The target was the B3 domain-containing protein At1g08985 from Arabidopsis thaliana.

Target sequence: MDPNMMIVKTLSETDCSHDNKLILPRDKVENIVRSTGVPVPRMGIQVEILDNTNSYWVNLRQSQRGYFIGRGWGELRDARNLKAGDVIKLYWQNTKFIFSM

Starting minibinder sequence: SLRHRGEYREIWAEESPELLRLYEEVGKRDPEALRQYKEAAAAGRAAVEAGSRAGIVDYLATALEILEDSSDPLKEDVEDAVYRMYYRVMAV

Structure prediction before any mutation:
Amino acid sequence: MDPNMMIVKTLSETDCSHDNKLILPRDKVENIVRSTGVPVPRMGIQVEILDNTNSYWVNLRQSQRGYFIGRGWGELRDARNLKAGDVIKLYWQNTKFIFSM
Amino acid sequence: SLRHRGEYREIWAEESPELLRLYEEVGKRDPEALRQYKEAAAAGRAAVEAGSRAGIVDYLATALEILEDSSDPLKEDVEDAVYRMYYRVMAV
């Protein structure tokens, strides 16, 4: 498992709010972007998050505030009943994030 | 390019009224968001007339960004409408 492909996030109140977005650490996303060459345009890219057999298609975007997962995050959050303080892991493998806790 | 202008005009005519309707409703709670949207939409309309896909995409990205940090109840509806137009534009 390549640590440069791993994002570990302790969820904030904002990540679990009605804003429906997960803020990602810039340095971790940039490690992935740099290693894979995958561009993240202003309108974002569709990315799969795989949680066991459950697939969630999300939109990964970049703004002046940094990288975030917007559209699609709420479904995963609600399905897993995620709360502020929970620690999640997103491991980039090939073309998708593998989700774990 | 101008050879796709007719297709962009059709997409604009079919998709933009819903975006404006949504943003007018947002504007009742957040007048600045509506003001920013109208400015972006004017640029988007000009981009349609110029046949500029990049300009249309800039407008759509701005329409998303206006509500990026908002908790407005229509945020998801706006995003759905933006992406519906975006995917049609990119398919041209």
């Amino acid at each position: 498992m390549d640590p440069n492909m791993m994002i570990v996030k302790t969820l904030s109140e904002t990540d679990c709010s009605h804003d429906n977005k997960l803020i990602l650490p810039r340095d971790k996303v940039e490690n992935i972007v740099r290693s894979t060459g995958v561009p993240v345009p202003r309108m974002g890219i569709q990315v799969e998050i795989l949680d066991n057999t459950n697939s969630y298609w999300v939109n990964l975007r970049q703004s002046q505030r940094g990288y975030f997962i917007g559209r699609g995050w709420g479904e995963l959050r609600d399905a897993r009943n995620l709360k502020a303080g929970d620690v999640i892991k997103l491991y980039w493998q090939n073309t998708k994030f593998i989700f774990s806790m | 390019s101008l050879r796709h202008r007719g297709e962009y005009r059709e997409i604009w005519a079919e998709e933009s009224p819903e975006l404006l309707r949504l943003y007018e409703e947002v504007g009742k709670r957040d007048p600045e968001a509506l003001r920013q949207y109208k400015e972006a939409a004017a640029a988007g309309r000009a981009a349609v007339e110029a046949g500029s896909r990049a300009g249309i995409v800039d407008y759509l990205a701005t329409a998303l960004e206006i509500l990026e940090d908002s908790s407005d109840p229509l945020k998801e509806d706006v995003e759905d409408a933006v992406y519906r137009m975006y995917y049609r534009v990119m398919a041209v």

All structures and outcomes here were predicted by computer, and none was tested in the lab.

The binder bearing A13R was predicted to stick to the target about as well as its parent, the starting design. Position 13 sat on the binder's first helix, where neither alanine nor the much longer arginine made steady contact with the target. The binder's E68 picked up a salt bridge to the target's R65, but the mutation was not kept.

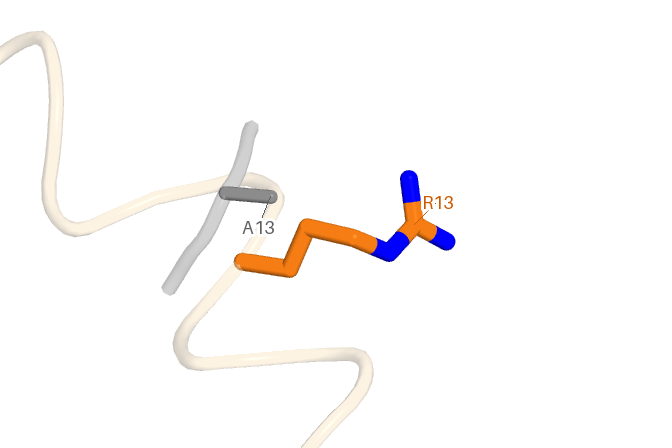
A13R, with the old side chain in gray and the new in orange; target residues, blue in close-ups, are too distant to appear here. These views use one predicted model apiece and draw its polar contacts as dashes; the description keeps to bonds found in a majority of the models.

The computed binding outcome for L60M, T62L and E68L together was a loss against the parent. On helix 3, methionine at 60 rested against the target's M43 as leucine had, but L62 lost a hydrogen bond to target R42. In the following loop, L68 still touched target F68 but gave up a salt bridge to K21 and a hydrogen bond to S63. The binder's A61 and E65 lost their contacts too. Removing polar partners from a positively charged surface probably hurt, and the parent stayed.

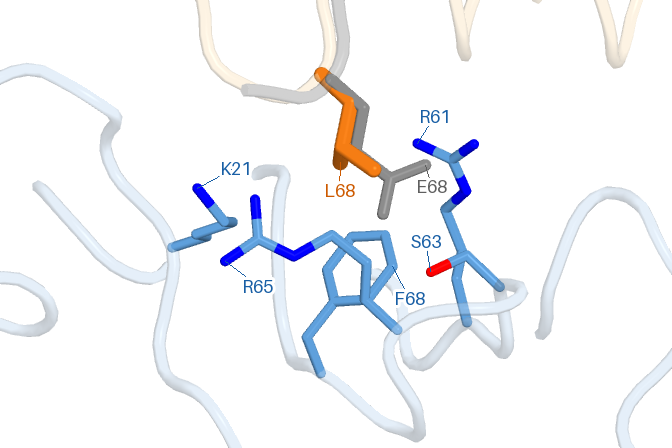
E68L beside target residues K21, R61, S63, R65 and F68.

The modelled interaction of the A61W, D69E and D80Y mutant was far weaker than the parent's. Binder A61 had nestled against the target's R42 and M43, while D69 in the loop formed salt bridges to target K21 and R65, and D80 on helix 4 to target R71. The mutant could not be placed reliably and was dropped. Crowding by tryptophan and the loss of an acid at 80 were plausible causes.

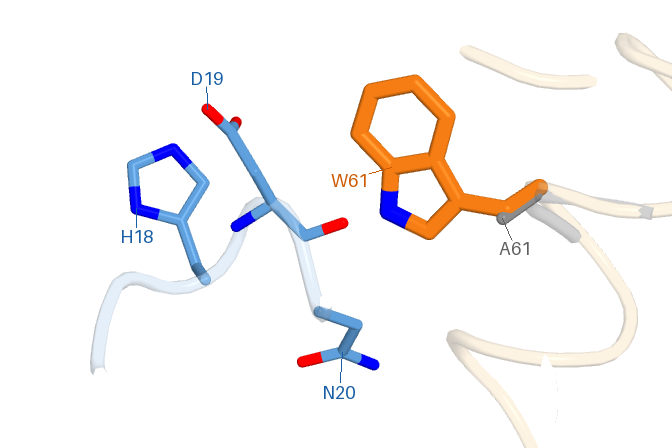
A61W, with the old binder overlaid on the new pose, near target H18, D19 and N20.

With V82M, the binder was expected to hold on about as well as the parent. Valine on helix 4 had only grazed the target's M43, and methionine found no steady partner despite its reach. A salt bridge from binder E68 to target R65 appeared again, and again the parent stayed.

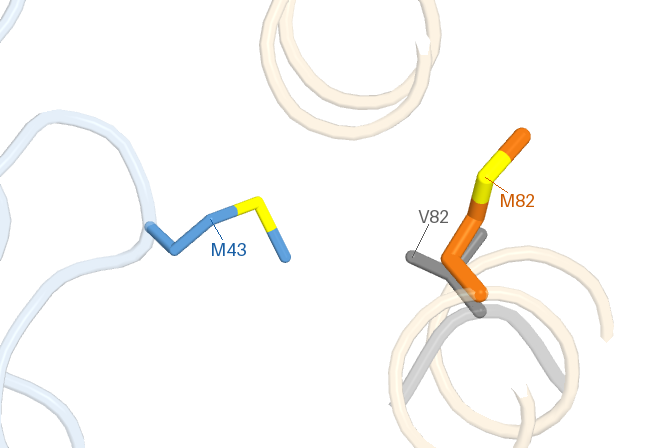
V82M beside the target's M43.

For R3P, E39A and T62D, the predicted outcome was a slight gain over the parent. Binder positions 3, in a loop, and 39, on helix 2, had no steady target contact before or after. At 62, aspartate turned the hydrogen bond with target R42 into a salt bridge, joining the binder's D58 and E65 around that arginine. Better charge pairing seemed the likeliest explanation, although T62D was not tested alone. All three mutations passed into the new parent.

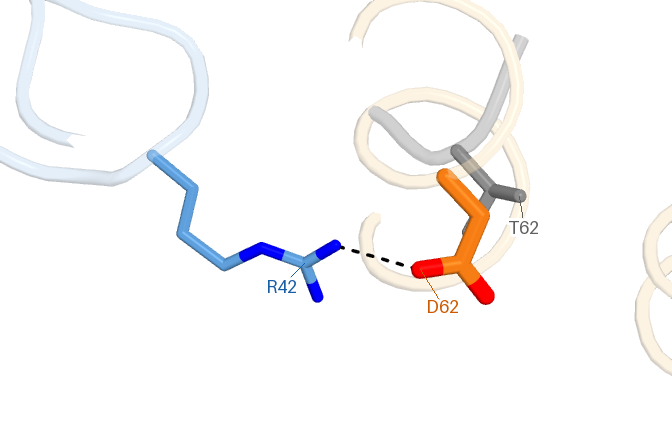
T62D beside the target's R42.

The E79T mutant's computed interaction kept roughly the strength of that parent's. Threonine on helix 4 settled against the target's R71, which glutamate had only brushed, but binder Y83 lost its own contact there. Binder E68 also traded target K21 and S63 for a salt bridge to R61. These shifts seemed to cancel, and E79T was left behind.

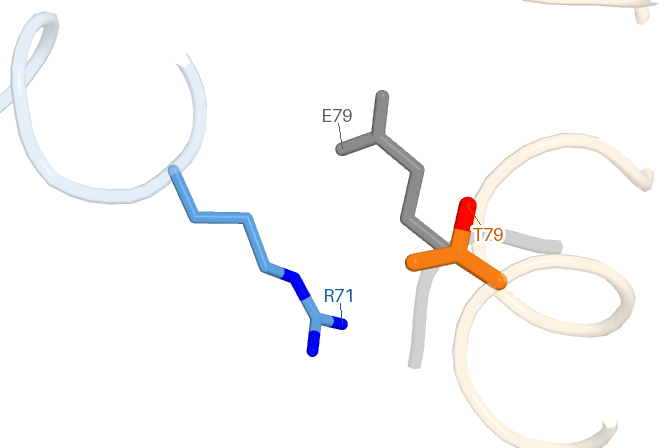
E79T beside the target's R71.

The binder carrying E68W, E76S and Y87T was predicted to stick about as well as the parent. Tryptophan gave up the salt bridges and hydrogen bond of E68 but spread across the target's K21, I23, R65 and F68, suggesting that broad packing could stand in for charge pairing. On helix 4, E76S and Y87T removed only glancing contacts. Nearby, binder D69 lost its salt bridge to target K21, while binder K75 gained one to target D19. None of the mutations was kept.

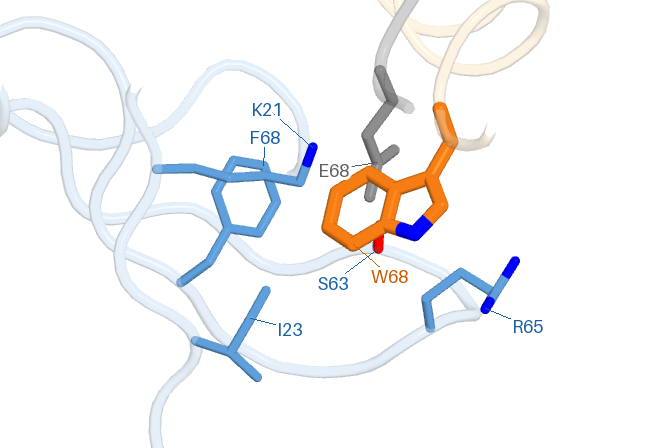
E68W among target residues K21, I23, S63, R65 and F68.

The modelled outcome for D62T with E76D was a loss, leaving the parent in place. Threonine reduced the salt bridge with target R42 to a hydrogen bond, and binder Y83 slipped off target R71. Aspartate at 76 skimmed the target's N20 and R71 much as glutamate had, so suspicion fell mainly on the missing charge at 62.

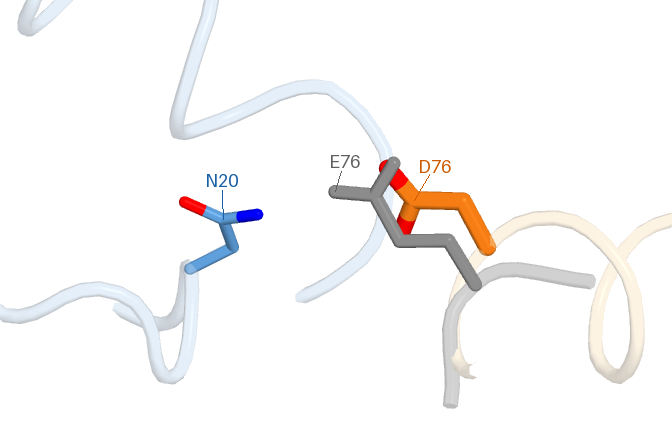
E76D beside the target's N20.

The Y83N mutant's interaction lost predicted strength against the parent. Tyrosine on helix 4 had lain against the target's M43 and R71 and hydrogen-bonded to N59 and the M43 backbone. Asparagine hardly reached M43, and new contacts between binder E76 and target R71 did not make up the difference. A small polar side chain, with no other mutation to help, seemed a poor fit, and it was discarded.

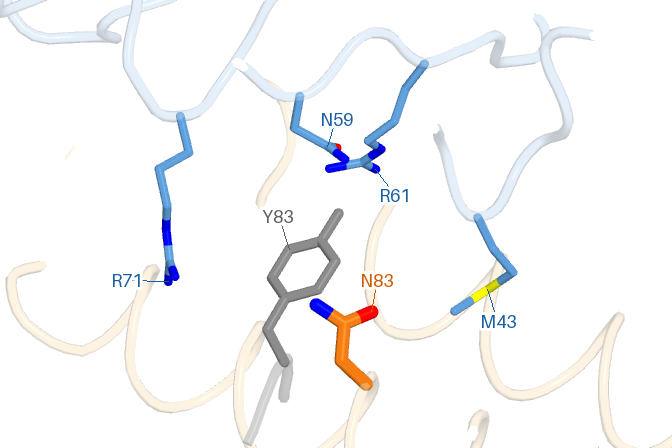
Y83N among target residues M43, N59, R61 and R71.

The binder bearing E65H and Y83Q was expected to stick far worse than the parent. Histidine on helix 3 lost the salt bridge to target R42, while glutamine retained only tyrosine's hydrogen bond to the target's M43 backbone. Salt bridges from binder D58 to target R42 and from binder E68 to target K21 also vanished. Weakening charge pairing and packing at once may have explained the size of the drop. Neither mutation was carried forward.

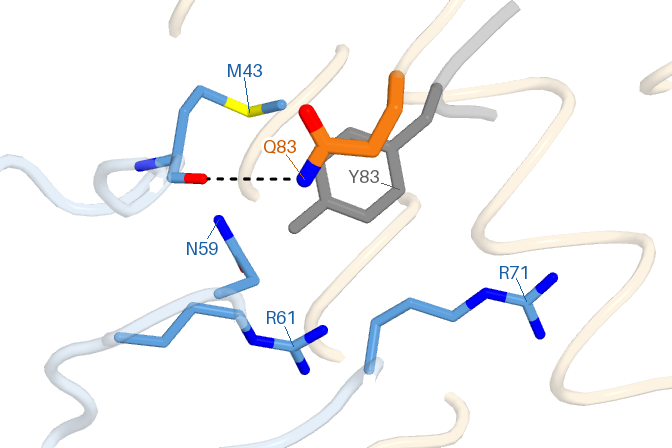
Y83Q among target residues M43, N59, R61 and R71.

For V57W, L60Y and L64K, the computed result was a large loss against the parent. All three original helix 3 residues had touched the target's M43, V57 only lightly, and L64 had also leaned on target R61. The mutant had no trustworthy placement and was set aside. Two bulky rings may have crowded M43, and lysine would have put a positive charge near R61.

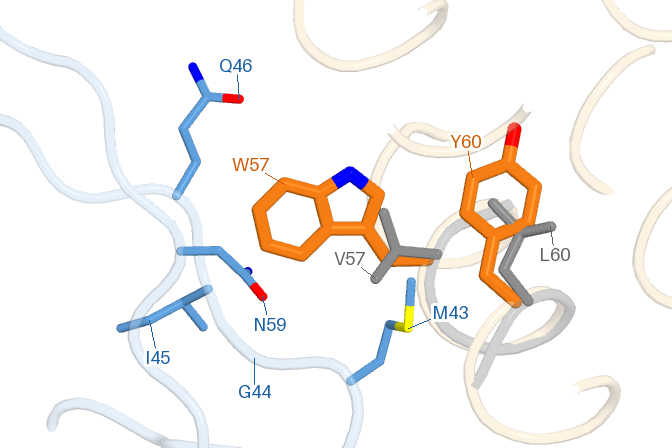
V57W and L60Y, with the old binder overlaid on the new pose, near target M43, G44, I45, Q46 and N59.

The Y83L mutant's modelled interaction gained strength over the parent. Leucine gave up tyrosine's hydrogen bonds and made only light contact with the target's M43, N59 and R71. Elsewhere, binder E68 swapped its salt bridge with target K21 for a backbone hydrogen bond and paired with target R61, while binder E76 settled against target N20. The contacts did not clearly explain the gain, though a compact nonpolar side chain may have let the helix seat more comfortably. This mutant became the parent.

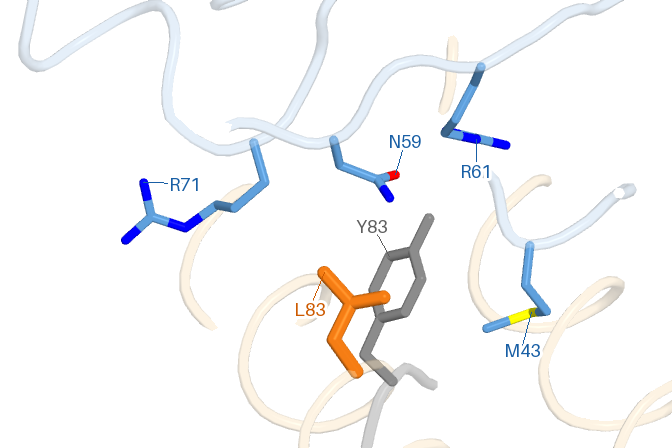
Y83L among target residues M43, N59, R61 and R71.

With P17R, the binder was predicted to stick about as well as its new parent. Neither residue at this helix 1 position made steady contact with the target. Binder Y87 lost its contact with target Q46 at no evident cost, and the parent was unchanged.

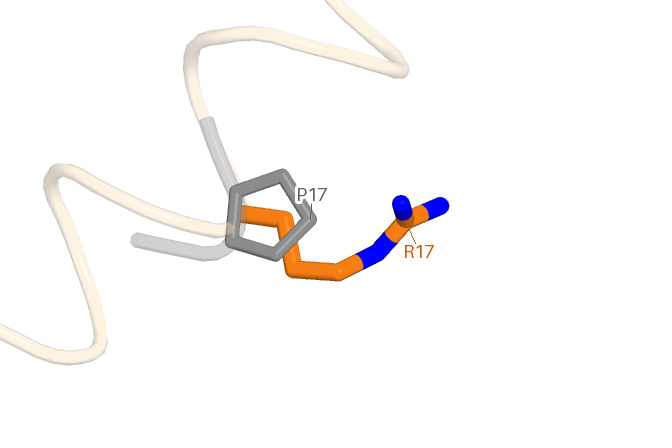
P17R, with no target residue near enough to draw.

The predicted outcome for A61V, D62Y and D69W was a heavy loss relative to the parent. The mutations enlarged the alanine lying against target R42 and M43 and removed two acids, one paired with target R42 and the other with K21 and R65. Lost charge and added bulk were both possible causes, but no dependable bound structure emerged to separate them. The set was dropped.

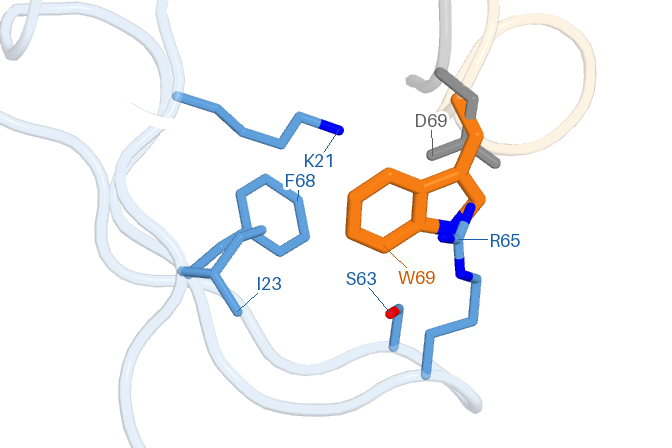
D69W with target residues K21, I23, S63, R65 and F68.

The interaction made by the P17R and V82A mutant gained computed strength over the parent. R17 still had no steady target contact, and alanine at 82 grazed target M43 just as valine had. Binder E68 even lost its salt bridge to target R61, so the contacts offered no explanation. Since P17R alone had made little difference to the same parent, the gain pointed to V82A, by itself or in combination with R17. Both entered the new parent.

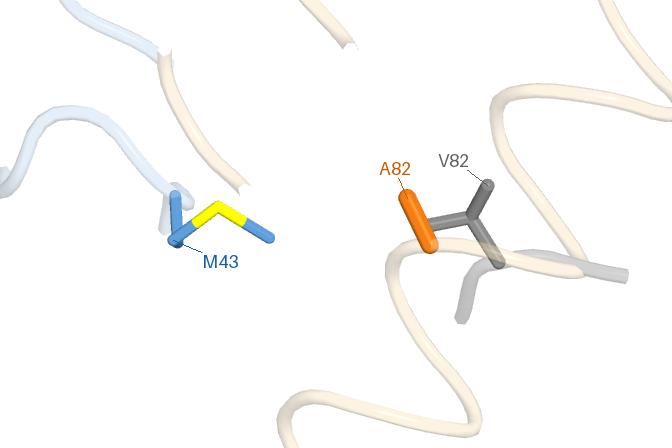
V82A beside the target's M43.

The binder bearing Y59F and E76N was expected to hold slightly less well than that parent. Position 59 on helix 3 made no steady target contact either way. E76, however, now lay against the target's N20 and R71, with a hydrogen bond to the first and a salt bridge to the second. Neutral asparagine kept only the packing against R71. New contacts from binder E79 to that arginine may have softened the loss, but the pair was not kept.

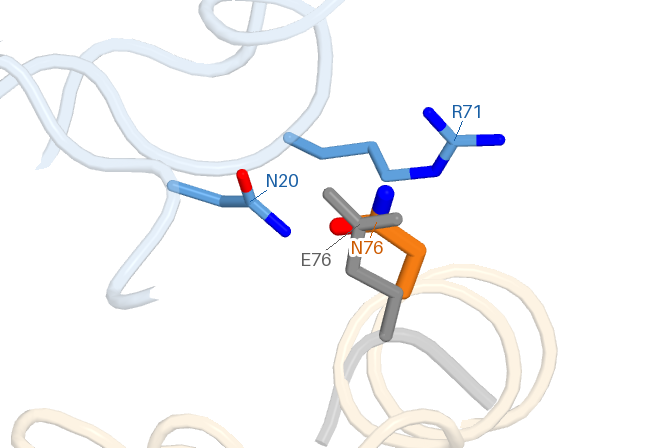
E76N beside the target's N20 and R71.

For D30N, D62T and E76P, the modelled outcome was a large loss, and the parent stayed. Binder loop position 30 had no steady target contact in either form. T62 scarcely reached target R42, and P76 touched target R71 without glutamate's polar bonds. Losing both salt bridges probably mattered, and proline may also have strained helix 4.

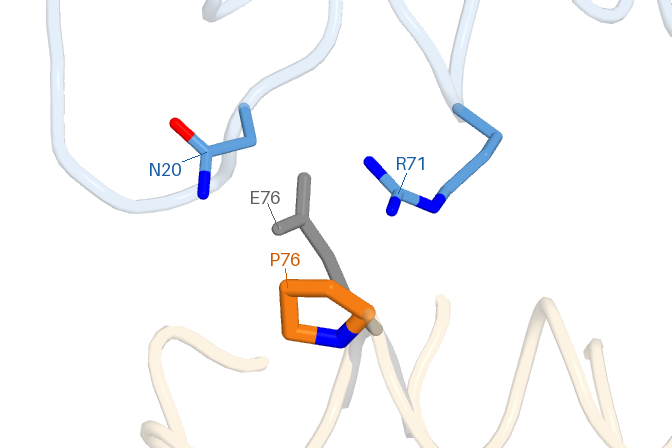
E76P beside the target's N20 and R71.

The E68Y and L83S mutant's predicted interaction kept about the strength of the parent's. Tyrosine retained the backbone hydrogen bond to target K21 and lay across K21, S63, R65 and F68, while serine lost leucine's contact with target N59. Binder E65 switched its salt bridge from target R42 to R65, and binder D69 lost its bridge to target K21. The ring's wider packing may have offset a cost at 83, though neither mutation was tested alone. Neither was adopted.

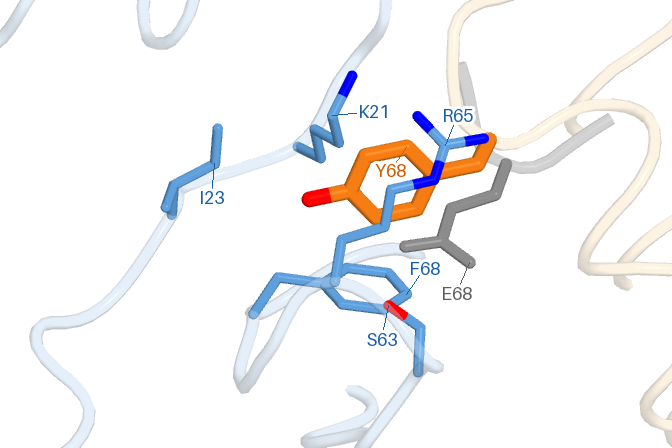
E68Y among target residues K21, I23, S63, R65 and F68.

The best design overall carried R3P, P17R, E39A, T62D, V82A and Y83L. It was predicted to bind far better than the starting design, with a confidently modelled interface.

Final sequence: SLPHRGEYREIWAEESRELLRLYEEVGKRDPEALRQYKAAAAAGRAAVEAGSRAGIVDYLADALEILEDSSDPLKEDVEDAALRMYYRVMAV

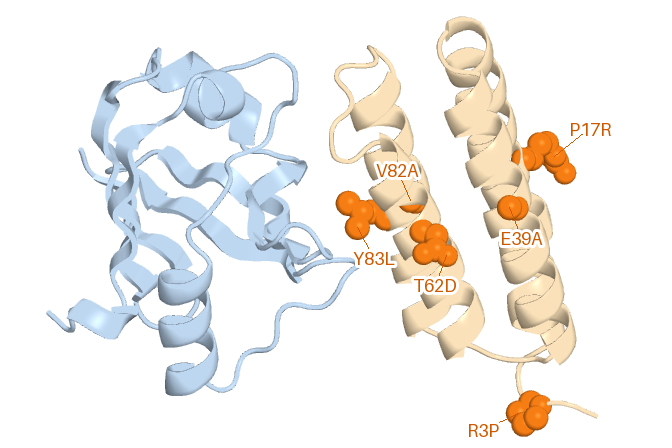
The whole final complex, with the target in pale blue, the binder in pale orange and side chains that differ from the start as orange spheres.

The predictions favored an acidic binder face matched to the target's positive charges. Binder D58, D62 and E65 surrounded target R42, binder D69 paired with target K21 and R65, and binder E76 and D80 held target R71. Binder S71 and K75 added contacts with the target's H18 and D19, respectively. Position 68 kept its glutamate, although tryptophan and tyrosine were tolerated there alongside other mutations.

They also favored a nonpolar patch around the target's M43, built from binder L60, a small A61, L64 and Y86. At binder position 83, against target N59, leucine did better than tyrosine despite forming no side-chain hydrogen bonds, and asparagine did worse. Alanine was preferred at 82 in the presence of R17, for reasons the contacts did not reveal.

The changes to avoid, by these predictions, were removing the acids facing target R42 and putting bulky rings or a positive charge into the helix 3 patch around target M43. Replacing binder D69 or D80, or putting proline at 76, also accompanied large losses. These warnings all came from mutants with several changes, so they applied more firmly to the combinations than to any single mutation.